Researcher: How does a small helical protein grip a site where exposed hydrophobic side chains lie among polar and charged ones? The target is a ubiquinone-binding protein from a Moraxellaceae bacterium, and the binder is an 89-residue minibinder.

Target: MSQAITRTVLVPYSAQEMYDLVCDVARYREFLPGCISSEVVASGETELIGRMTITRMGVTQHMVSRNRMQAPSRIDIEYVEGPFEHLVAHWLFEPLQEKACKVTFSMEFSVQQRFLQFAVNAAVQQGANETVDAFHKRAGQIYGKR

Starting binder: DDDEEEEEEEERDINFQRFVLNFLAAGIDKGDPDASEALRRFFRELLKLYANIPEARRLLAAVRDSEDDNEIIRALRELFDAVWERARQ

Structure prediction before any mutation:
């Protein structure tokens, strides 16, 4: 049984600016909470394979993703290695003004240890909130506060 | 080979449970009441899962009725350390 979460924020950065941040997987280790390594294993014009390592309080998880990019509006992510039975994510960047957009981040997931579903739902929600907040903060660092 | 595969699967399961706890702990540090409720449910499920391990049962029983989320988190971390070490033997 698959679960889903969605988070939407309005940011004073263009769709292209936010899209570019999310595409730059190699720099995730600079700002994503707990991310201690991140690399692009393979890349093409509209697709890349990323590898990341996330640690929390000494507990480490390794993830591999296949990202499909549709500039500047959309990134679809399938996690092909990691702790979830199934995990996909979607980024949407909808222009509002020249220097503003609506960013929607969503995840769909299922877990092998079904009896933990309620705890995992809360953990995924917390992780998604942290991720969106980190990209918003990063935008201020890279493009300047607005 | 089957024994090694089962041990690796158990280690991944325990590692995932520890990882989940750390996200819940972050939510609790931010004062999120949904994280606190999730912690309580997580605790109850793990108590059932590890009920046949005497050391784990004793650790969890000590905080079963606690109203302090941080006390429960500490007990669960101790549980995972104990279960992890036993699984590696």
């Amino acid at each position: 049984m698959s679960q889903a979460i969605t988070r939407t924020v309005l940011v004073p950065y263009s769709a292209q600016e936010m899209y570019d941040l999310v595409c730059d997987v190699a720099r995730y280790r600079e700002f994503l909470p707990g991310c201690i390594s991140s690399e692009v294993v393979a890349s093409g014009e509209t697709e890349l394979i990323g590898r990341m390592t996330i640690t929390r309080m000494g507990v480490t998880q390794h993830m591999v993703s296949r990202n499909r990019m549709q500039a500047p509006s959309r990134i679809d992510i399938e996690y092909v290695e990691g702790p979830f039975e199934h995990l996909v994510a979607h980024w949407l960047f909808e222009p509002l003004q020249e220097k503003a957009c609506k960013v929607t981040f969503s995840m769909e997931f299922s877990v092998q240890q079904r009896f933990l579903q309620f705890a995992v739902n809360a953990a995924v929600q917390q992780g998604a909130n942290e991720t969106v907040d980190a990209f918003h903060k990063r935008a201020g660092q890279i493009y300047g506060k607005r | 080979d089957d024994d090694e595969e089962e041990e690796e699967e158990e280690e991944r399961d325990i590692n995932f449970q520890r990882f989940v706890l750390n996200f819940l702990a972050a939510g609790i540090d931010k004062g999120d009441p949904d994280a606190s409720e999730a912690l309580r449910r997580f605790f109850r499920e793990l108590l059932k899962l590890y009920a046949n391990i005497p050391e784990a049962r004793r650790l969890l029983a000590a905080v079963r009725d606690s109203e302090d989320d941080n006390e429960i988190i500490r007990a669960l971390r101790e549980l995972f350390d104990a279960v992890w070490e036993r699984a590696r033997q």

Modeller: All structures and binding changes here are computed, not measured. Each round is compared with the reference, the best design so far.

Researcher: Round one swaps binder residues: D to H at position 13, A to L at position 38 and E to Y at position 45. The originals touch target Q113, F118 and F115, respectively.

Modeller: Predicted affinity falls sharply, and no reliable pose emerges. The larger side chains may crowd the target helix.

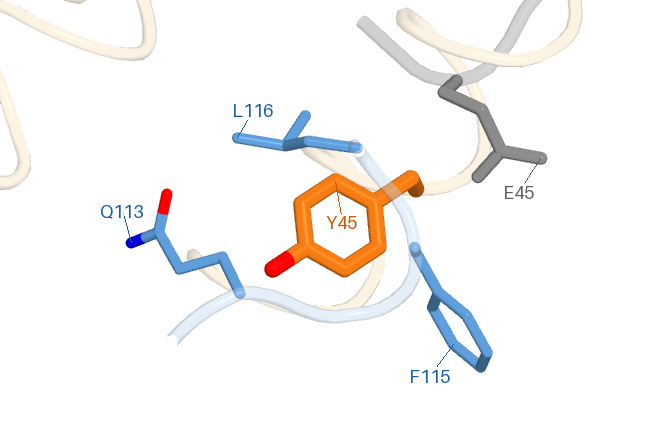
E to Y at position 45 near Q113, F115 and L116, with the old side chain gray, the new orange and target residues blue. Dashes in these pictures mark polar contacts in a single prediction; the discussion ignores those that don't recur across predictions.

Researcher: Next come N to L at position 15, L to Y at position 24 and R to M at position 77. N15 hydrogen-bonds to the target's T60 backbone, L24 meets its A122 and R77 grazes its M57.

Modeller: A large predicted loss, with the pose uncertain. Leucine's side chain cannot hydrogen-bond, which may contribute.

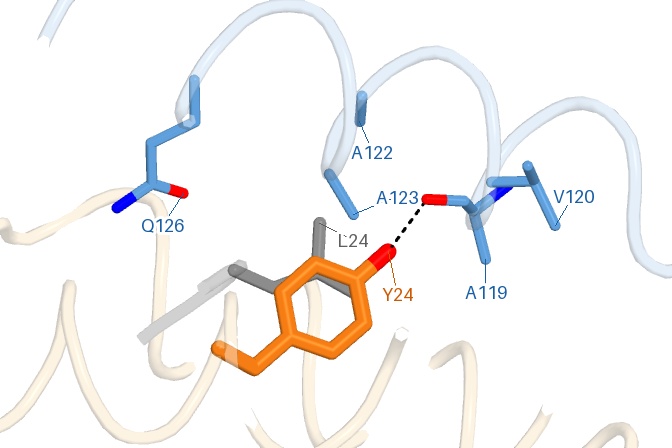
L to Y at position 24, near target A119, A122 and Q126.

Researcher: And F to L at position 23, K to T at position 30 and R to E at position 41? F23 lies against target R56, A123 and G127, K30 brushes Q126 and E130, and R41 rests on F118.

Modeller: Predicted binding is much weaker. Without a dependable pose, no swap can be singled out.

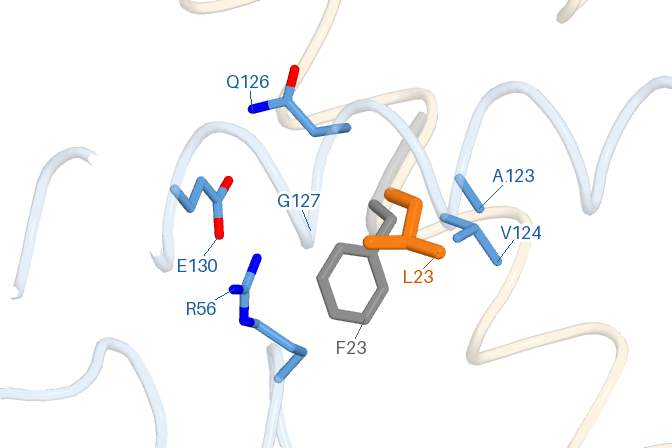
F to L at position 23, overlaid on the reference pose near target R56, A123 and G127.

Researcher: What about D to E at position 13 and A to G at position 26? D13 has a backbone hydrogen bond with target Q113, and A26 touches Q126.

Modeller: Predicted affinity is essentially unchanged, so the reference stays. E13 touches Q113 without that bond, and G26 hardly reaches Q126. A new backbone hydrogen bond between binder F23 and Q126 may compensate.

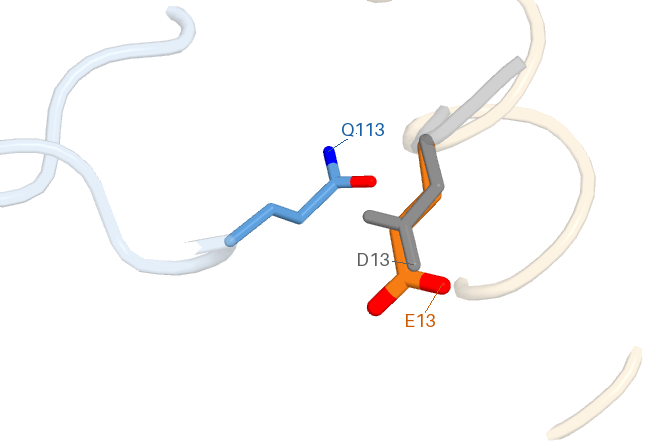
D to E at position 13, beside target Q113.

Researcher: Round five has F to D at position 16 and E to A at position 37. F16 nestles among target P83, F84, V111 and V120, while E37 meets F118.

Modeller: This is predicted to diminish binding. The pose shifts, D16 keeps only F84, and A37 loses contact. A carboxylate probably suits that hydrophobic patch poorly.

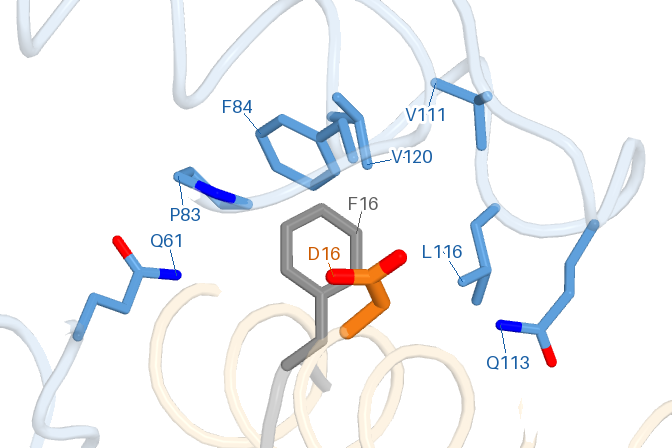
F to D at position 16, near target P83, F84 and V120.

Researcher: And F to T at position 16, from that same patch, with L to R at position 24, against target A122?

Modeller: Predicted affinity is far lower, and the placement is unresolved. Threonine may underfill the patch, while arginine brings charge to a nonpolar surface.

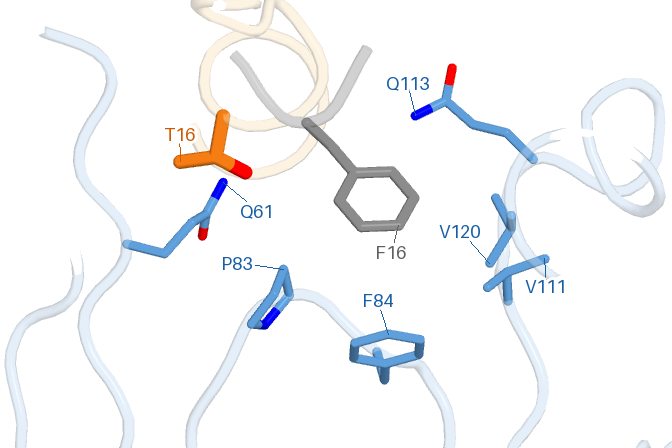
F to T at position 16, overlaid on the reference pose near target P83, F84 and V120.

Researcher: Now E to D at position 45 and L to E at position 49. Both originals lie against target F115.

Modeller: A predicted gain, and this becomes the reference. D45 draws back from F115, while E49 still touches it. Binder F16 gains target L116, F19 gains T55, and K30 forms a salt bridge with E130. The benefit may come from this resettling, since the local contacts don't explain it.

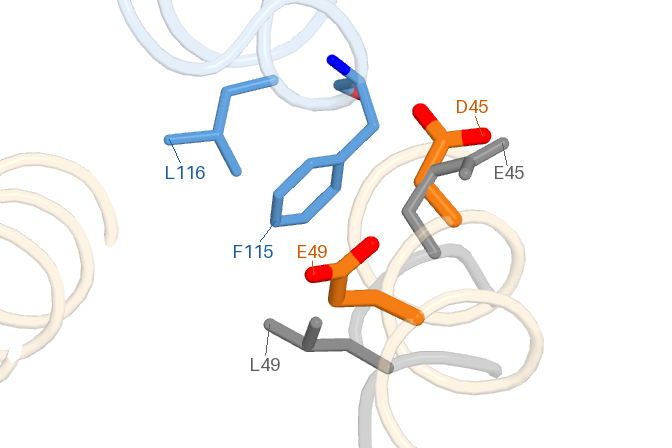
E to D at position 45 and L to E at position 49, near target F115 and L116.

Researcher: Round eight brings F to M at position 23, R to L at position 64 and A to I at position 82. F23 contacts target R56, A123 and G127, while the others have no lasting contact.

Modeller: Predicted affinity rises, and all three swaps join the reference. M23 keeps R56 and A123 and has a backbone hydrogen bond with Q126. Flexible methionine may fit more easily, though L64 and I82, still off the interface, could act through the fold.

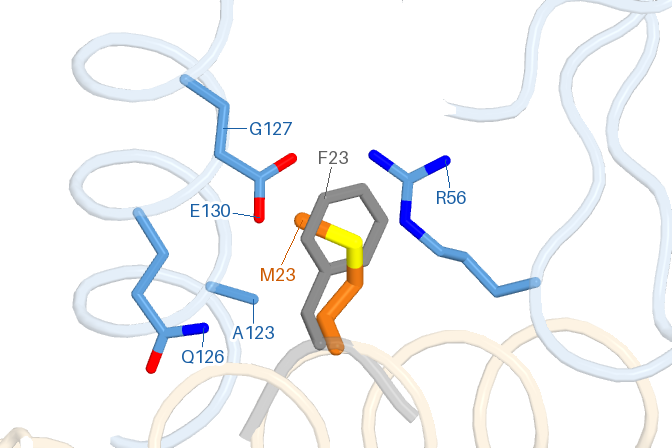
F to M at position 23, near target R56, A123 and Q126.

Researcher: Then N to K at position 15, F to N at position 19 and A to P at position 35? N15 bonds to target T60, F19 covers I54, T55, R56, V59 and Q61, and A35 skims Q126.

Modeller: Predicted binding is far weaker, with no trustworthy pose. Removing the ring probably costs packing, and proline may disturb the binder's second helix.

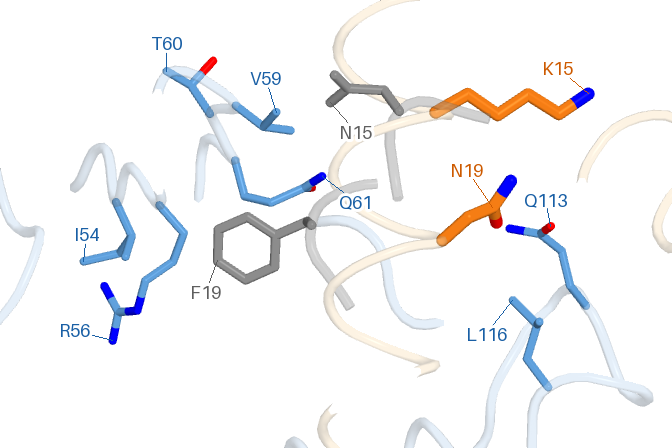
F to N at position 19 and N to K at position 15, overlaid on the reference pose near target I54, V59 and T60.

Researcher: How about L to E at position 24 and G to A at position 27? L24 lightly touches target A119, A122, A123 and Q126, and G27 grazes Q126.

Modeller: Predicted affinity falls steeply, leaving the pose in doubt. Charge may be unwelcome beside those alanines, or position 27 may lack room.

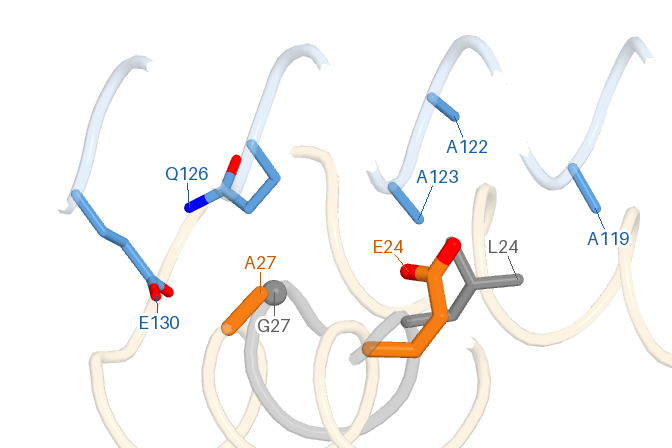
L to E at position 24 and G to A at position 27, near target A122, A123 and Q126.

Researcher: Next are M to I at position 23 and K to E at position 30. M23 contacts target R56, A123 and Q126, and K30 pairs with E130.

Modeller: Predicted affinity is lower. I23 keeps those partners, but E30 loses the salt bridge, and binder A38 leaves target F118. Repulsion between the glutamates is a plausible cause.

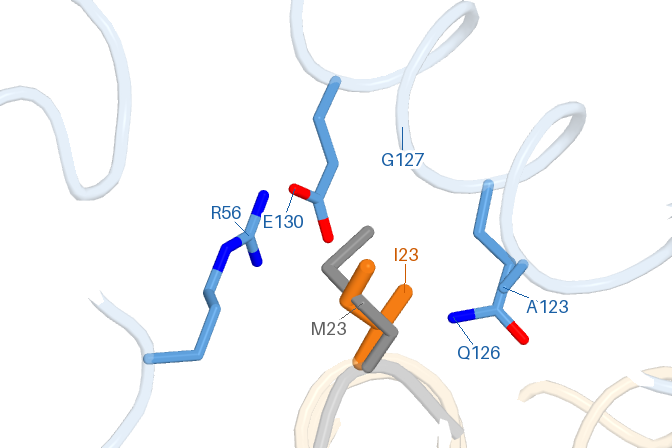
M to I at position 23, near target R56, A123 and Q126.

Researcher: Round twelve has F to W at position 19, F to V at position 42 and D to L at position 45. F19 covers the target's strands, F42 meets its L116 and A119, and D45 brushes its F115.

Modeller: The predicted loss is large. W19 moves toward F84 and A123, keeping only Q61 of its old partners. V42 loses L116, L45 leans on F115, and the hydrogen bonds to T60 and Q126 vanish. Tryptophan may be too bulky for phenylalanine's place.

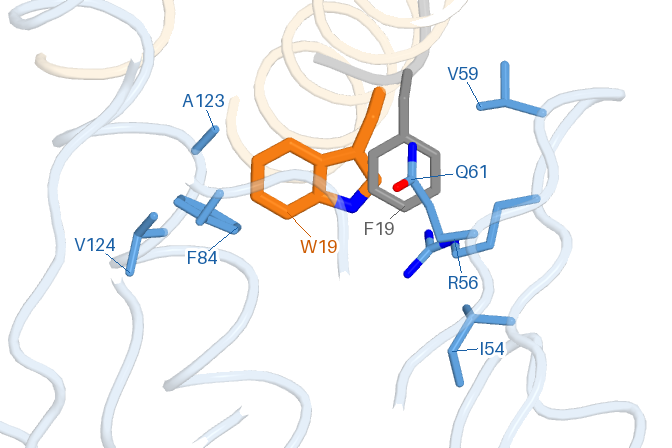
F to W at position 19, near target I54, Q61 and F84.

Researcher: And N to L at position 15, A to S at position 35 and A to F at position 38? The originals contact target T60, Q126 (faintly) and F118, respectively.

Modeller: These are predicted to diminish binding greatly, and no convincing pose remains. As with leucine earlier, bulk at position 38 may crowd F118, though N15's hydrogen-bonding group is also gone.

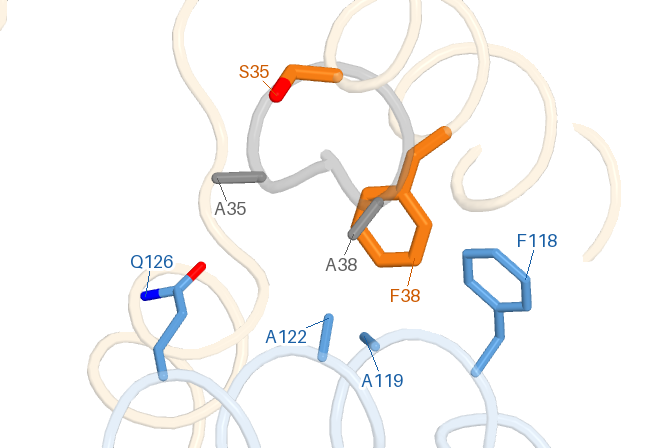
A to F at position 38 and A to S at position 35, overlaid on the reference pose near target F118 and Q126.

Researcher: What of L to R at position 46 and E to F at position 49, where both originals touch target F115?

Modeller: Predicted affinity drops a long way. R46 stays on F115, but F49 makes no stable contact, and hydrogen bonds to target Q113 and Q126 disappear. The pair may unsettle how the binder sits.

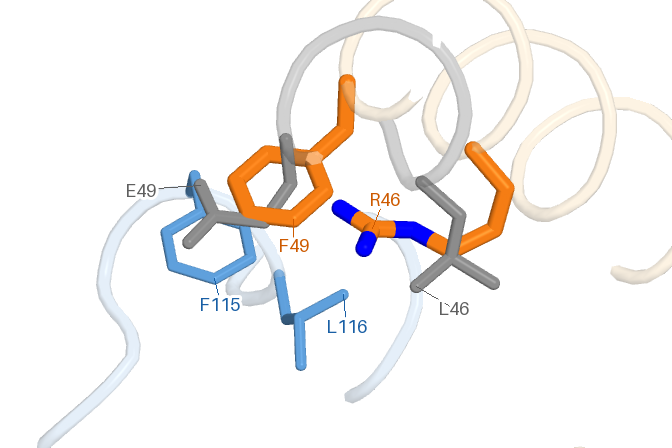
L to R at position 46 and E to F at position 49, near target F115 and L116.

Researcher: Now D to T at position 13, G to Y at position 27 and F to W at position 42. D13 bonds to target Q113, G27 skims Q126, and F42 meets L116 and A119.

Modeller: A heavy predicted loss. T13 scarcely reaches Q113, Y27 presses on Q126, and W42 trades L116 for F118. The pose shifts, perhaps to accommodate the added bulk.

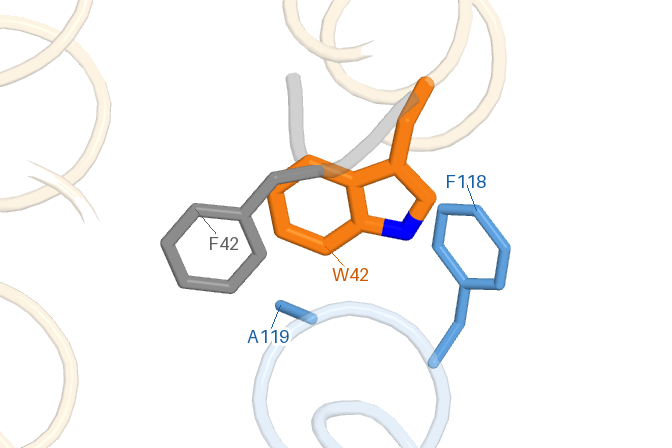
F to W at position 42 near target F118 and A119, with the old binder overlaid on the new pose.

Researcher: Round sixteen has N to T at position 15, D to H at position 32 and E to I at position 49. The originals bond to target T60, graze Q126 and touch F115, respectively.

Modeller: Predicted binding is considerably weaker. H32 rests on Q126 and I49 on F115, but T15 loses the hydrogen bond. Threonine may be too short to reach that backbone.

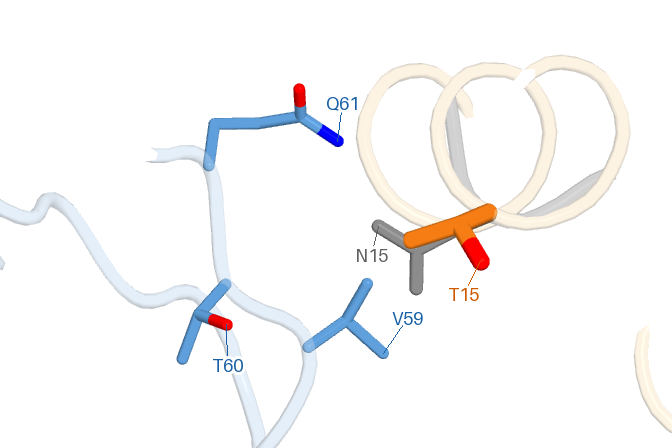
N to T at position 15, near target V59, T60 and Q61.

Researcher: And F to M at position 19, K to E at position 30 and L to A at position 46? F19 covers the target's strands, K30 pairs with its E130, and L46 meets its F115.

Modeller: Predicted affinity is much lower, with no credible pose. Reduced packing and a reversed charge could both contribute.

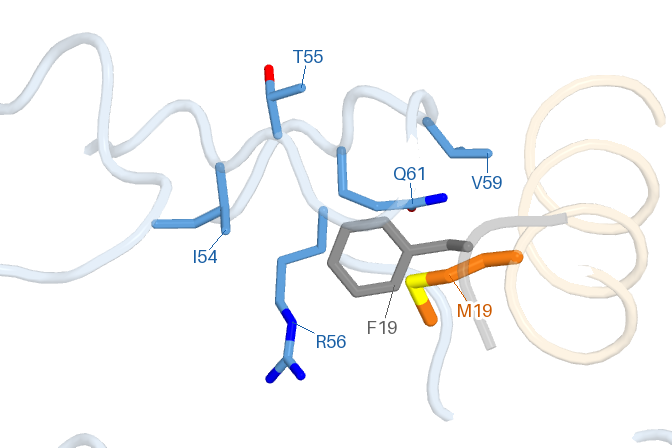
F to M at position 19, near target I54, R56 and V59.

Researcher: What about N to R at position 15, which bonds to target T60, and R to Q at position 41, which rests on target F118?

Modeller: Predicted affinity holds about level, and the reference stands. R15 still bonds to the T60 backbone, and Q41 still touches F118. Preserving the interaction seems to matter more than residue identity.

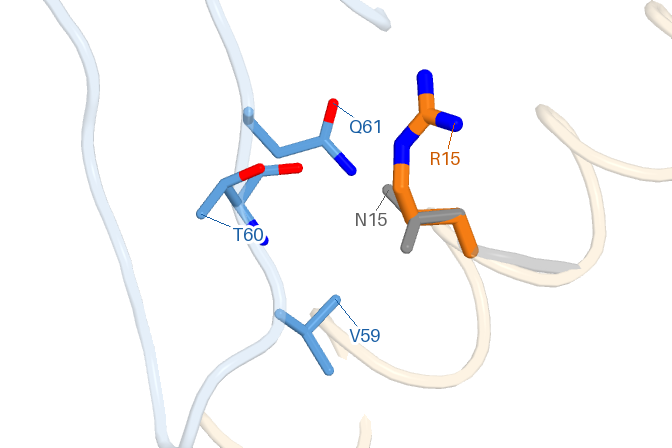
N to R at position 15, near target V59, T60 and Q61.

Researcher: Then F to M at position 16 and A to L at position 35? F16 contacts target P83, F84, L116 and V120, and A35 brushes Q126.

Modeller: Predicted binding weakens greatly. M16 stays in the patch, exchanging L116 for V111, and L35 leans on Q126. Binder D13 and N15 lose their hydrogen bonds, so either swap may displace the first helix.

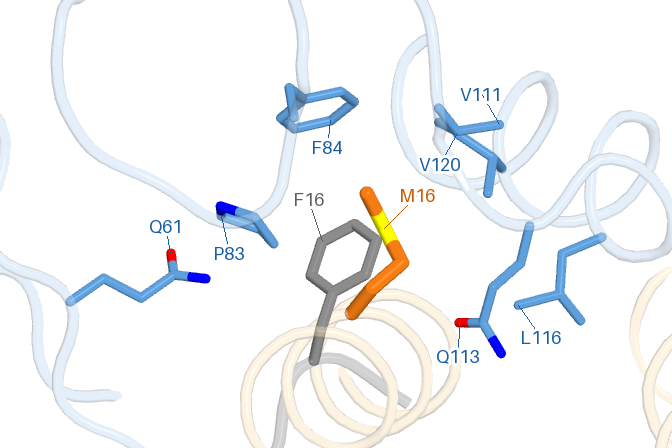
F to M at position 16, near target P83, F84 and V120.

Researcher: Which design is best overall?

Modeller: The round-eight design, carrying M23, D45, E49, L64 and I82. Its predicted affinity is higher than the start's, and its interface is confidently modelled.

Final binder: DDDEEEEEEEERDINFQRFVLNMLAAGIDKGDPDASEALRRFFRDLLKEYANIPEARRLLAAVLDSEDDNEIIRALRELFDIVWERARQ

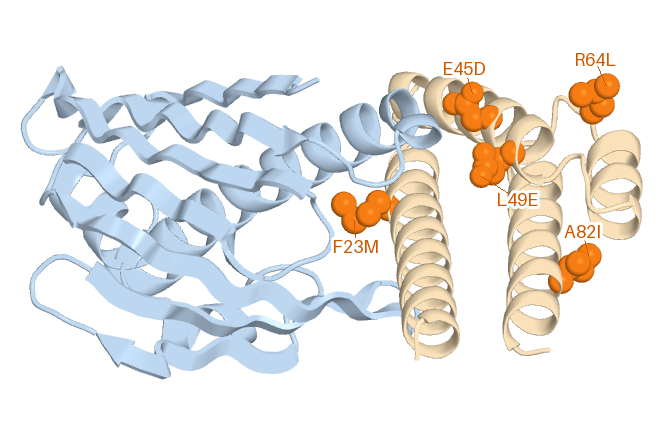
The final complex, with the target pale blue, the binder pale orange and changed side chains as orange spheres.

Researcher: What does this target want from a binder?

Modeller: Swaps always come in groups, so each preference is an inference. The predictions favor phenylalanine at binder position 16 for the target's P83 and F84 patch, at 19 for its strands and at 42 for its L116 and A119. They favor methionine at 23, a hydrogen-bonding side chain at 15 for the T60 backbone, and lysine at 30 opposite E130. Beside target F115, they favor binder L46 with the acidic pair D45 and E49. They disfavor charge at binder positions 16 and 24, an acid at 30, and extra bulk at 19, 27, 38 and 42.